# Fitting a helical binder to FliS

The site on FliS, a bacterial flagellar export chaperone, is a largely hydrophobic surface between helices, bordered by charged side chains and loops. A binder must cover the nonpolar part without crowding it, while also accommodating the polar rim.

Target sequence: MSNPYASSAGNAYRETEILSATPGRLVVLTFDGLLAALARARVGITMGNDDVRIAGFDKARLMLGELLAALDVERGGDIARQLSGLYVFLLSELVTLGVRPDVATLDRITGIVRELRDAFHQIADTPRREVA

Starting binder, 76 residues: MATKEEILKIFSILVDKLLKFAKSSKEAKKVVKGAYLAFVEFIDEELDFSEEEFKELSEKMEEIAKKKLKEFKEKQ

Folding the sequences together gives this model.
């Protein structure tokens, strides 16, 4: 997408979308979406609202599917396959939660996702000394 | 500009926190190995370390992961 000519000049509908799409940044954004969906599912469980719970888990599975689909199988199939083991584990836990909702398990999975997200954010957001 | 020492500290803390959520040695290994690989990929893509520095950093993170997984198993 970052064609040589277009990426240097840019126009209105290419400016923000393409230049911010690094693998690490996409992971953080996708984890944020996943966390929001898990929070919605949690509300559904605590309120006894099946529609909210199901919608939350459905979106959580969709967001995790995006993480899996975004893996660069074309560039590094072995690395992508090994990294997908984490995402497959999380997906398996979400499937189980969809069948048998459990706030304690949901909070555990949410904690794992949050810690991963926070660690990536810290590395990406570490102060930069441009002259150093 | 994250130094190698800062990255190792962040990773070590991450592993400690992830292990608090793990219910078994099997789960701990999956989560910690996944975190290690995700960190390696992120560092390779987002930071400008030399090949030598990247190899050193990756090896040290792997050592941290192995040590903490061993400690977790011993506490079971």
């Amino acid at each position: 997408m970052s064609n040589p000519y277009a990426s240097s000049a840019g126009n209105a509908y290419r400016e923000t979308e393409i230049l911010s799409a690094t693998p690490g940044r996409l992971v953080v954004l996708t984890f944020d979406g996943l966390l929001a969906a898990l929070a919605r599912a949690r509300v559904g469980i605590t309120m006894g609202n099946d529609d909210v719970r199901i919608a939350g888990f459905d979106k959580a599975r969709l967001m995790l599917g995006e993480l899996l689909a975004a893996l660069d199988v074309e560039r590094g199939g072995d690395i992508a396959r090994q990294l997908s083991g984490l995402y497959v584990f999380l997906l398996s836990e979400l499937v189980t939660l969809g069948v048998r909702p459990d706030v304690a398990t949901l909070d555990r999975i949410t904690g794992i996702v949050r810690e991963l997200r926070d660690a990536f954010h810290q590395i990406a957001d570490t102060p930069r000394r441009e002259v150093a | 500009m994250a130094t190698k020492e800062e990255i190792l500290k962040i990773f070590s803390i991450l592993v400690d926190k992830l292990l608090k959520f793990a219910k078994s040695s099997k789960e701990a290994k999956k989560v910690v190995k996944g975190a290690y690989l995700a960190f390696v990929e992120f560092i390779d893509e987002e930071l400008d370390f030399s090949e030598e520095e990247f190899k050193e950093l990756s090896e040290k993170m792997e050592e941290i992961a192995k040590k903490k997984l061993k400690e977790f198993k011993e506490k079971q």

All structures and binding effects here come from modeling and have not been tested experimentally. Mutations are always in the binder, and each design is compared with the parent sequence, the best one so far.

## The central surface and its charged edge

Is V to A at position 31 predicted to weaken binding? Yes, greatly. Binder V31 rests against target F89 and I112, whereas the alanine design has no reliable pose. Removing the branched side chain probably leaves this hydrophobic patch underfilled.

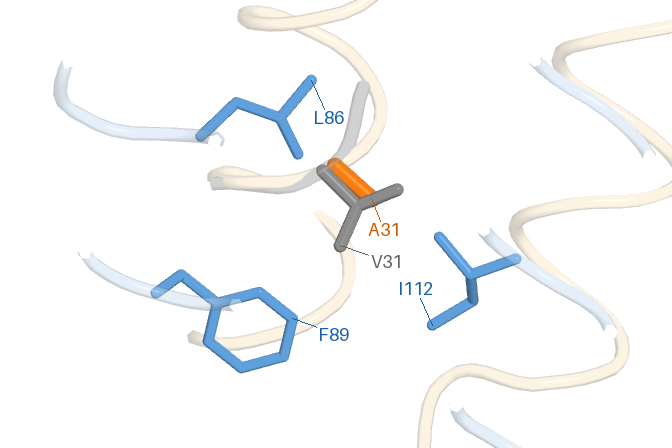
V to A at position 31, overlaid on the parent pose near target L86, F89 and I112, with the old side chain gray, the new one orange and target residues blue. Only one of the repeated predictions is pictured each time, with dashes for its possible hydrogen bonds; the description keeps to bonds found in a majority of the models.

Gain, loss or no change from L to W at position 14? A large predicted loss. Tryptophan keeps leucine's contacts with target E115, L116 and A119, reaches F120 and hydrogen bonds to the E115 backbone. These additions do not explain the loss. The bulky ring may shift the binder, since binder I10 leaves target A119 and binder L37 leaves target Q82.

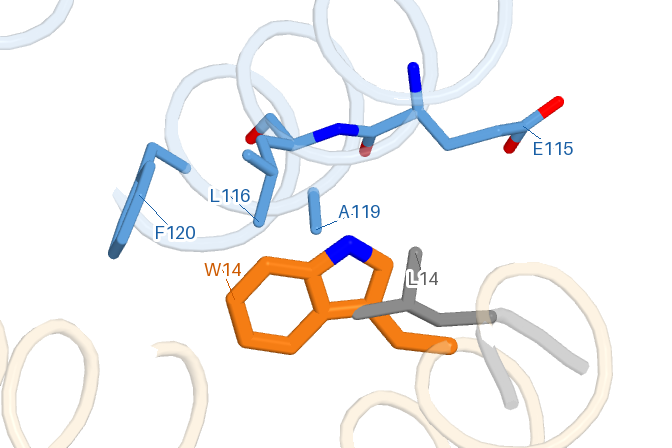
L to W at position 14, with target E115, L116, A119 and F120.

How do E to R at position 27 and V to R at position 31 change predicted affinity? They lower it sharply, and no dependable pose emerges. Binder E27 forms a salt bridge with target R108, which arginine would replace with like charges. At 31, a charge would enter the patch that valine covers. Either could be responsible.

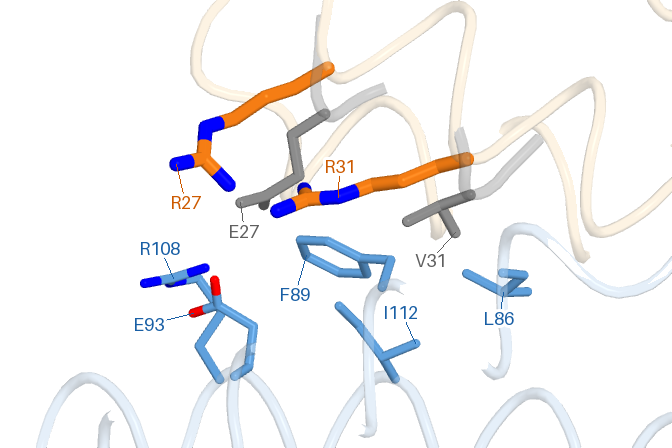
Arginines introduced at 27 and 31, with target L86, F89, E93, R108 and I112.

## The end of the second helix

Does F to M at position 42 make a better, worse or equivalent binder? Equivalent, by prediction. Phenylalanine lies against target G24, F120, I123 and A124, and methionine keeps all but G24. A flexible nonpolar chain seems an adequate substitute here, but the parent sequence stays.

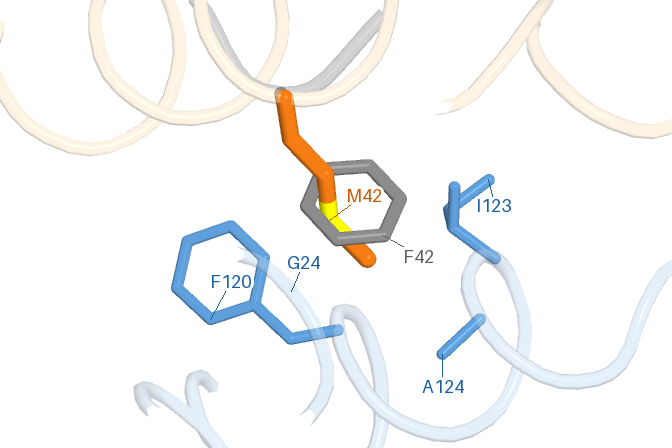
F to M at position 42, with target G24, F120, I123 and A124.

Would you call A to H at position 2, K to H at position 33 and F to S at position 42 a gain or a loss? The model suggests a wash, and none is kept. Binder S42 retains only target F120, while binder H33 gives up lysine's faint contact with target Q82. Binder H2 adds a hydrogen bond to the backbone of target Q122, which may offset the lost packing.

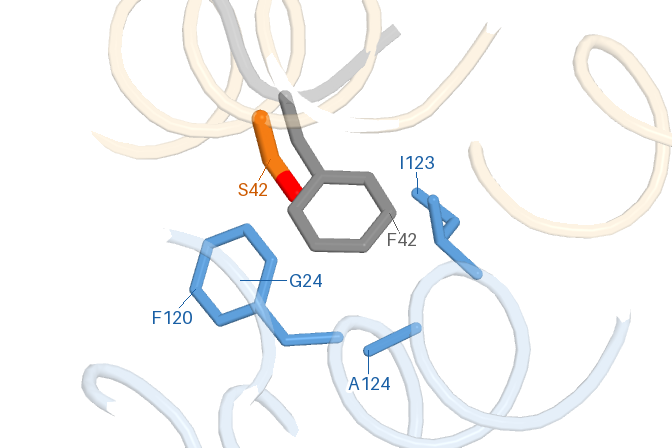
F to S at position 42, with target G24, F120, I123 and A124.

Are E to R at position 27 and F to L at position 42 expected to weaken binding? Yes, severely, and the model cannot place the binder with confidence. Since designs with methionine or serine at 42 hold up, suspicion falls on arginine facing target R108, though that mutation is never tested alone.

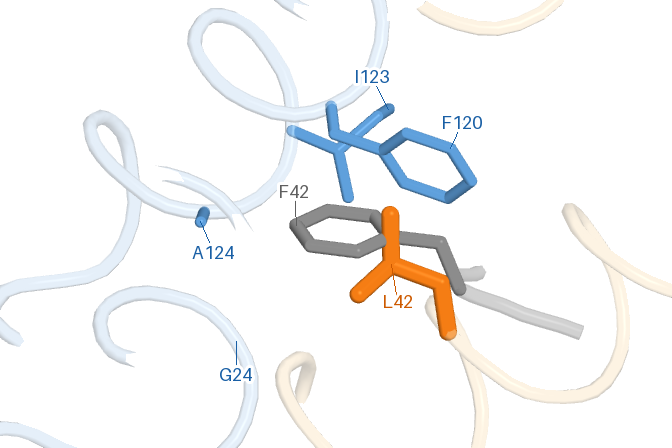
F to L at position 42, with target G24, F120, I123 and A124.

Gain, loss or no change from E to Y at position 46? A predicted gain. Glutamate hydrogen bonds to target T22. Tyrosine instead lies against target P23, G24 and V27 and hydrogen bonds to the A70 backbone, while binder F42 also reaches target V27. A ring with a polar tip seems well suited to nonpolar surface beside exposed backbone. Y46 joins the parent sequence.

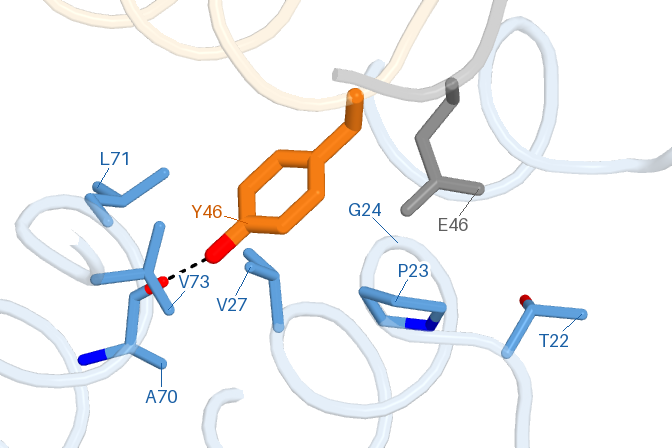
E to Y at position 46, with target T22, P23, G24, V27, A70, L71 and V73.

How does F to M at position 42 change affinity with Y46 present? The prediction is that it lowers it. Phenylalanine in this parent also touches target V27 and L71, and methionine loses both, along with A124. The once neutral mutation now carries a cost, probably because the ring has more packing to give up.

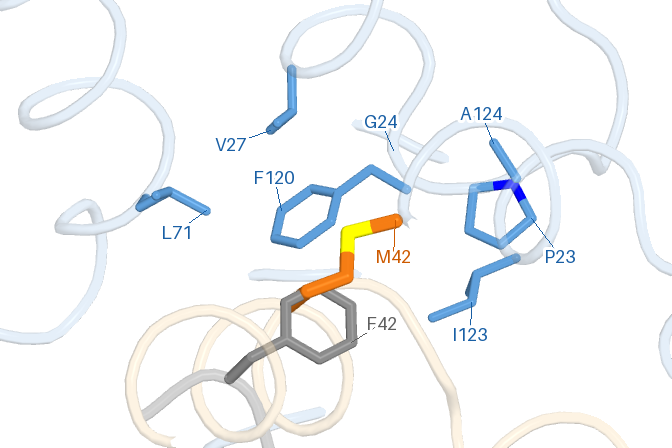
F to M at position 42, with target P23, G24, V27, L71, F120, I123 and A124.

## Along both flanks

Do F to Y at position 21 and L to A at position 37 make a better, worse or equivalent binder? A better one, in the model. Tyrosine preserves phenylalanine's contacts with target R108, G111 and I112, including a backbone hydrogen bond to R108. Where leucine only grazes target Q82 and L83, alanine settles against both and I79. Binder Y36 and V40 also reach target I79, and binder K33 meets target Q82. The smaller residue may let the helix approach more closely, but credit cannot be divided. Both mutations are carried forward.

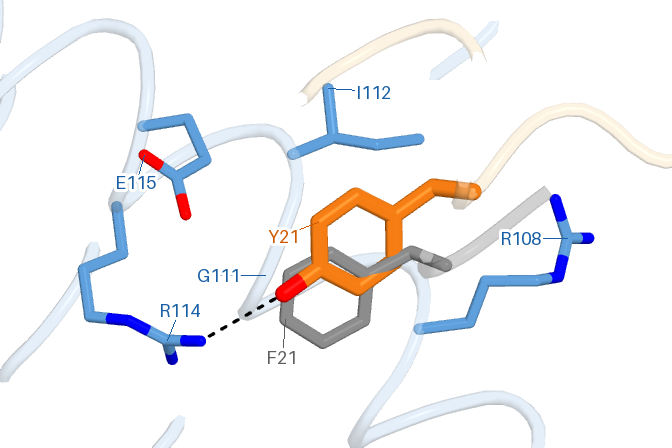
F to Y at position 21, with target R108, G111, I112, R114 and E115.

Are M to R at position 1, K to R at position 17 and E to W at position 27 a gain or a loss? Seemingly neither, as modeled, so the parent sequence stands. Binder R1 trades packing on target R128 for a backbone hydrogen bond with P127, and binder R17 keeps the salt bridge to target E115. Tryptophan gives up the bridge to target R108 but spreads across F89, E93, R108, I109 and I112, so packing may compensate for the lost charge pair.

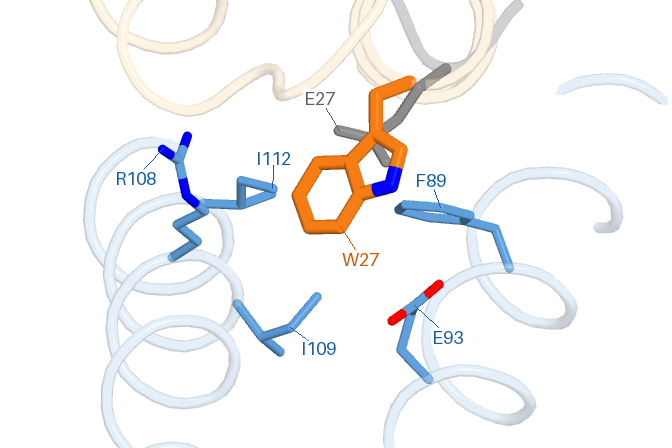
E to W at position 27, with target F89, E93, R108, I109 and I112.

Are K to I at position 17, Y to M at position 21 and L to A at position 47 predicted to weaken binding? Yes, by a wide margin, with no convincing pose. Together they remove the charge paired with target E115, the ring over target G111 and I112, and the leucine against target I123. Their separate costs are unknown.

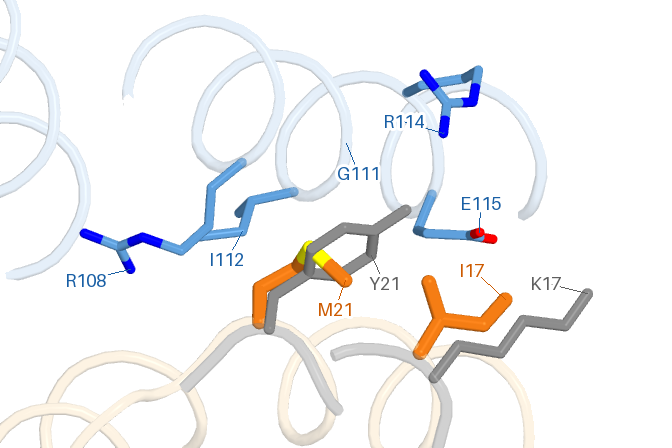
K to I at 17 and Y to M at 21, overlaid on the parent pose near target R108, G111, I112, R114 and E115.

## The second helix and the neighboring loops

Gain, loss or no change from A to L at position 2, A to N at position 38 and Y to E at position 46? A large computed loss, with no trustworthy pose. Binder A2 only brushes the target. Glutamate removes the ring beside target G24, but the starting binder docks with E46. That makes asparagine a plausible contributor, since it puts a polar amide where alanine meets target F120.

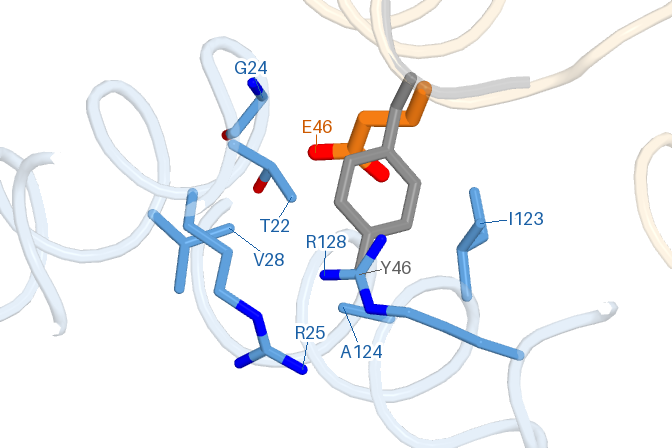
Y to E at position 46, overlaid on the parent pose near target T22, G24, R25, V28, I123, A124 and R128.

How do A to P at position 35, E to R at position 45 and Y to D at position 46 change predicted affinity? They lower it. Proline turns alanine's light touch on target L86 and L116 into packing, arginine reaches target P23, and aspartate hydrogen bonds to the target's G24 backbone. However, binder V31, Y36 and L47 lose target I112, I79 and I123, respectively. Proline may distort the helix, and losing the ring may add to the cost.

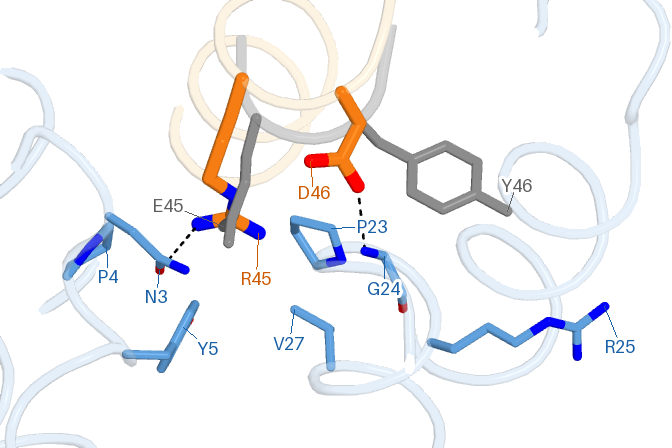
E to R at 45 and Y to D at 46, with target N3, P4, Y5, P23, G24, R25 and V27.

Do A to M at position 38, F to Y at position 42 and E to H at position 45 make a better, worse or equivalent binder? A better one, by prediction. Alanine touches only target F120, whereas methionine extends among F31, L67, L71, L83, L86, L116 and F120, apparently filling a hydrophobic pocket. Tyrosine keeps most of phenylalanine's packing and hydrogen bonds to the target's G24 backbone. Histidine bonds to the backbone of target D72, where glutamate has no steady partner. No mutation is isolated, and all enter the parent sequence.

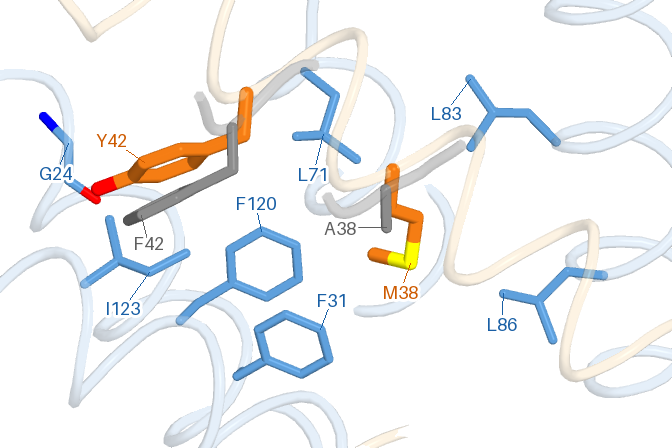
A to M at 38 and F to Y at 42, with target G24, F31, L71, L83, L86, F120 and I123.

Would you call I to L at position 10, A to M at position 37 and F to Q at position 54 a gain or a loss? A loss, in the model. Binder L10 keeps target Q122 but loses A119 and I123, and binder Q54 lacks the ring's contact with target R75. Methionine touches the same residues as alanine, yet binder K33 and Y36 lose their partners and binder M38 leaves target F31. Bulk at 37 may hold the helix away.

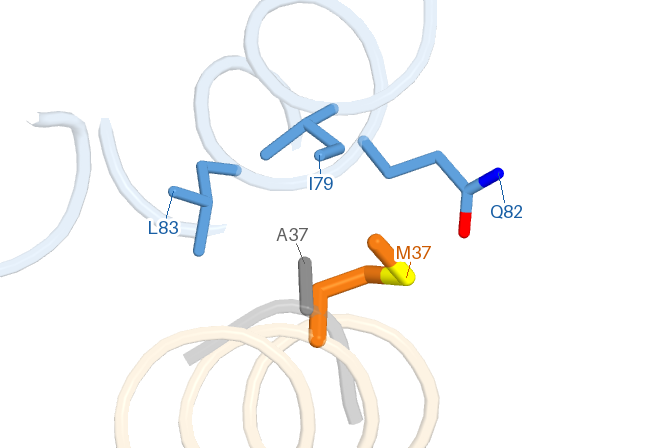
A to M at position 37, with target I79, Q82 and L83.

Are A to L at position 37, H to E at position 45 and Y to E at position 46 expected to weaken binding? Yes, they are. Binder E45 swaps the target D72 hydrogen bond for a salt bridge with R75. Binder E46 bonds to the target's G24 backbone but loses V27 and A70. With leucine at 37, binder K33 and Y36 again lose contact, consistent with crowding, although the mutations' effects cannot be separated.

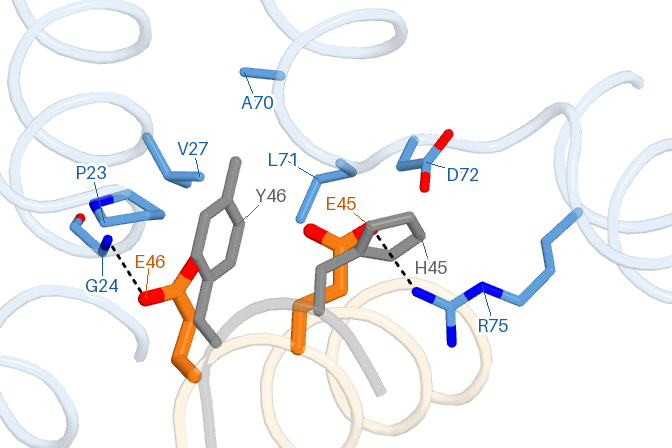
H to E at 45 and Y to E at 46, with target P23, G24, V27, A70, L71, D72 and R75.

## The whole interface

The best design carries Y21, A37, M38, Y42, H45 and Y46. It has a confidently modeled interface and is predicted to bind far better than the starting binder.

Final sequence: MATKEEILKIFSILVDKLLKYAKSSKEAKKVVKGAYAMFVEYIDHYLDFSEEEFKELSEKMEEIAKKKLKEFKEKQ

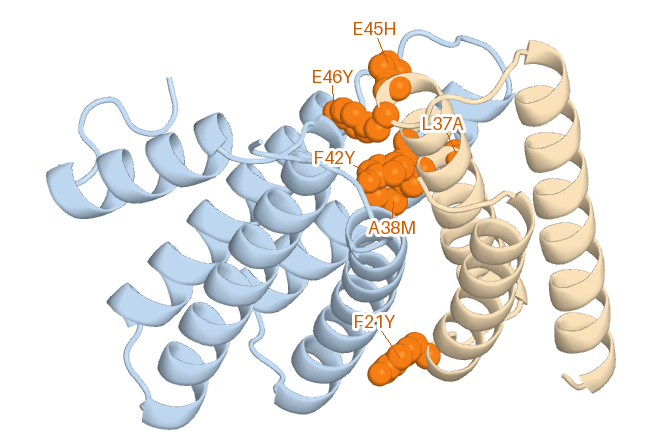
The final complex, with the target pale blue, the binder pale orange and side chains that differ from the start as orange spheres.

The predictions favor a hydrophobic core sized to each position: valine at 31 against target F89 and I112, leucine at 14 against target L116 and A119, and methionine at 38 in the pocket by target F120. Tyrosine at 46 has direct support. Small A37 beside target I79, hydrogen-bonding Y42 and H45, and Y21 are supported only in combinations.

At the rim, the favored designs keep a positive residue at 17 facing target E115 and glutamate at 27 facing target R108, where tryptophan also appears tolerated. The models argue against alanine at 31, tryptophan at 14 and methionine at 42 once Y46 is present. Less directly, they discourage arginine at 27 or 31, proline at 35, bulk at 37, asparagine at 38 and acidic residues at 46.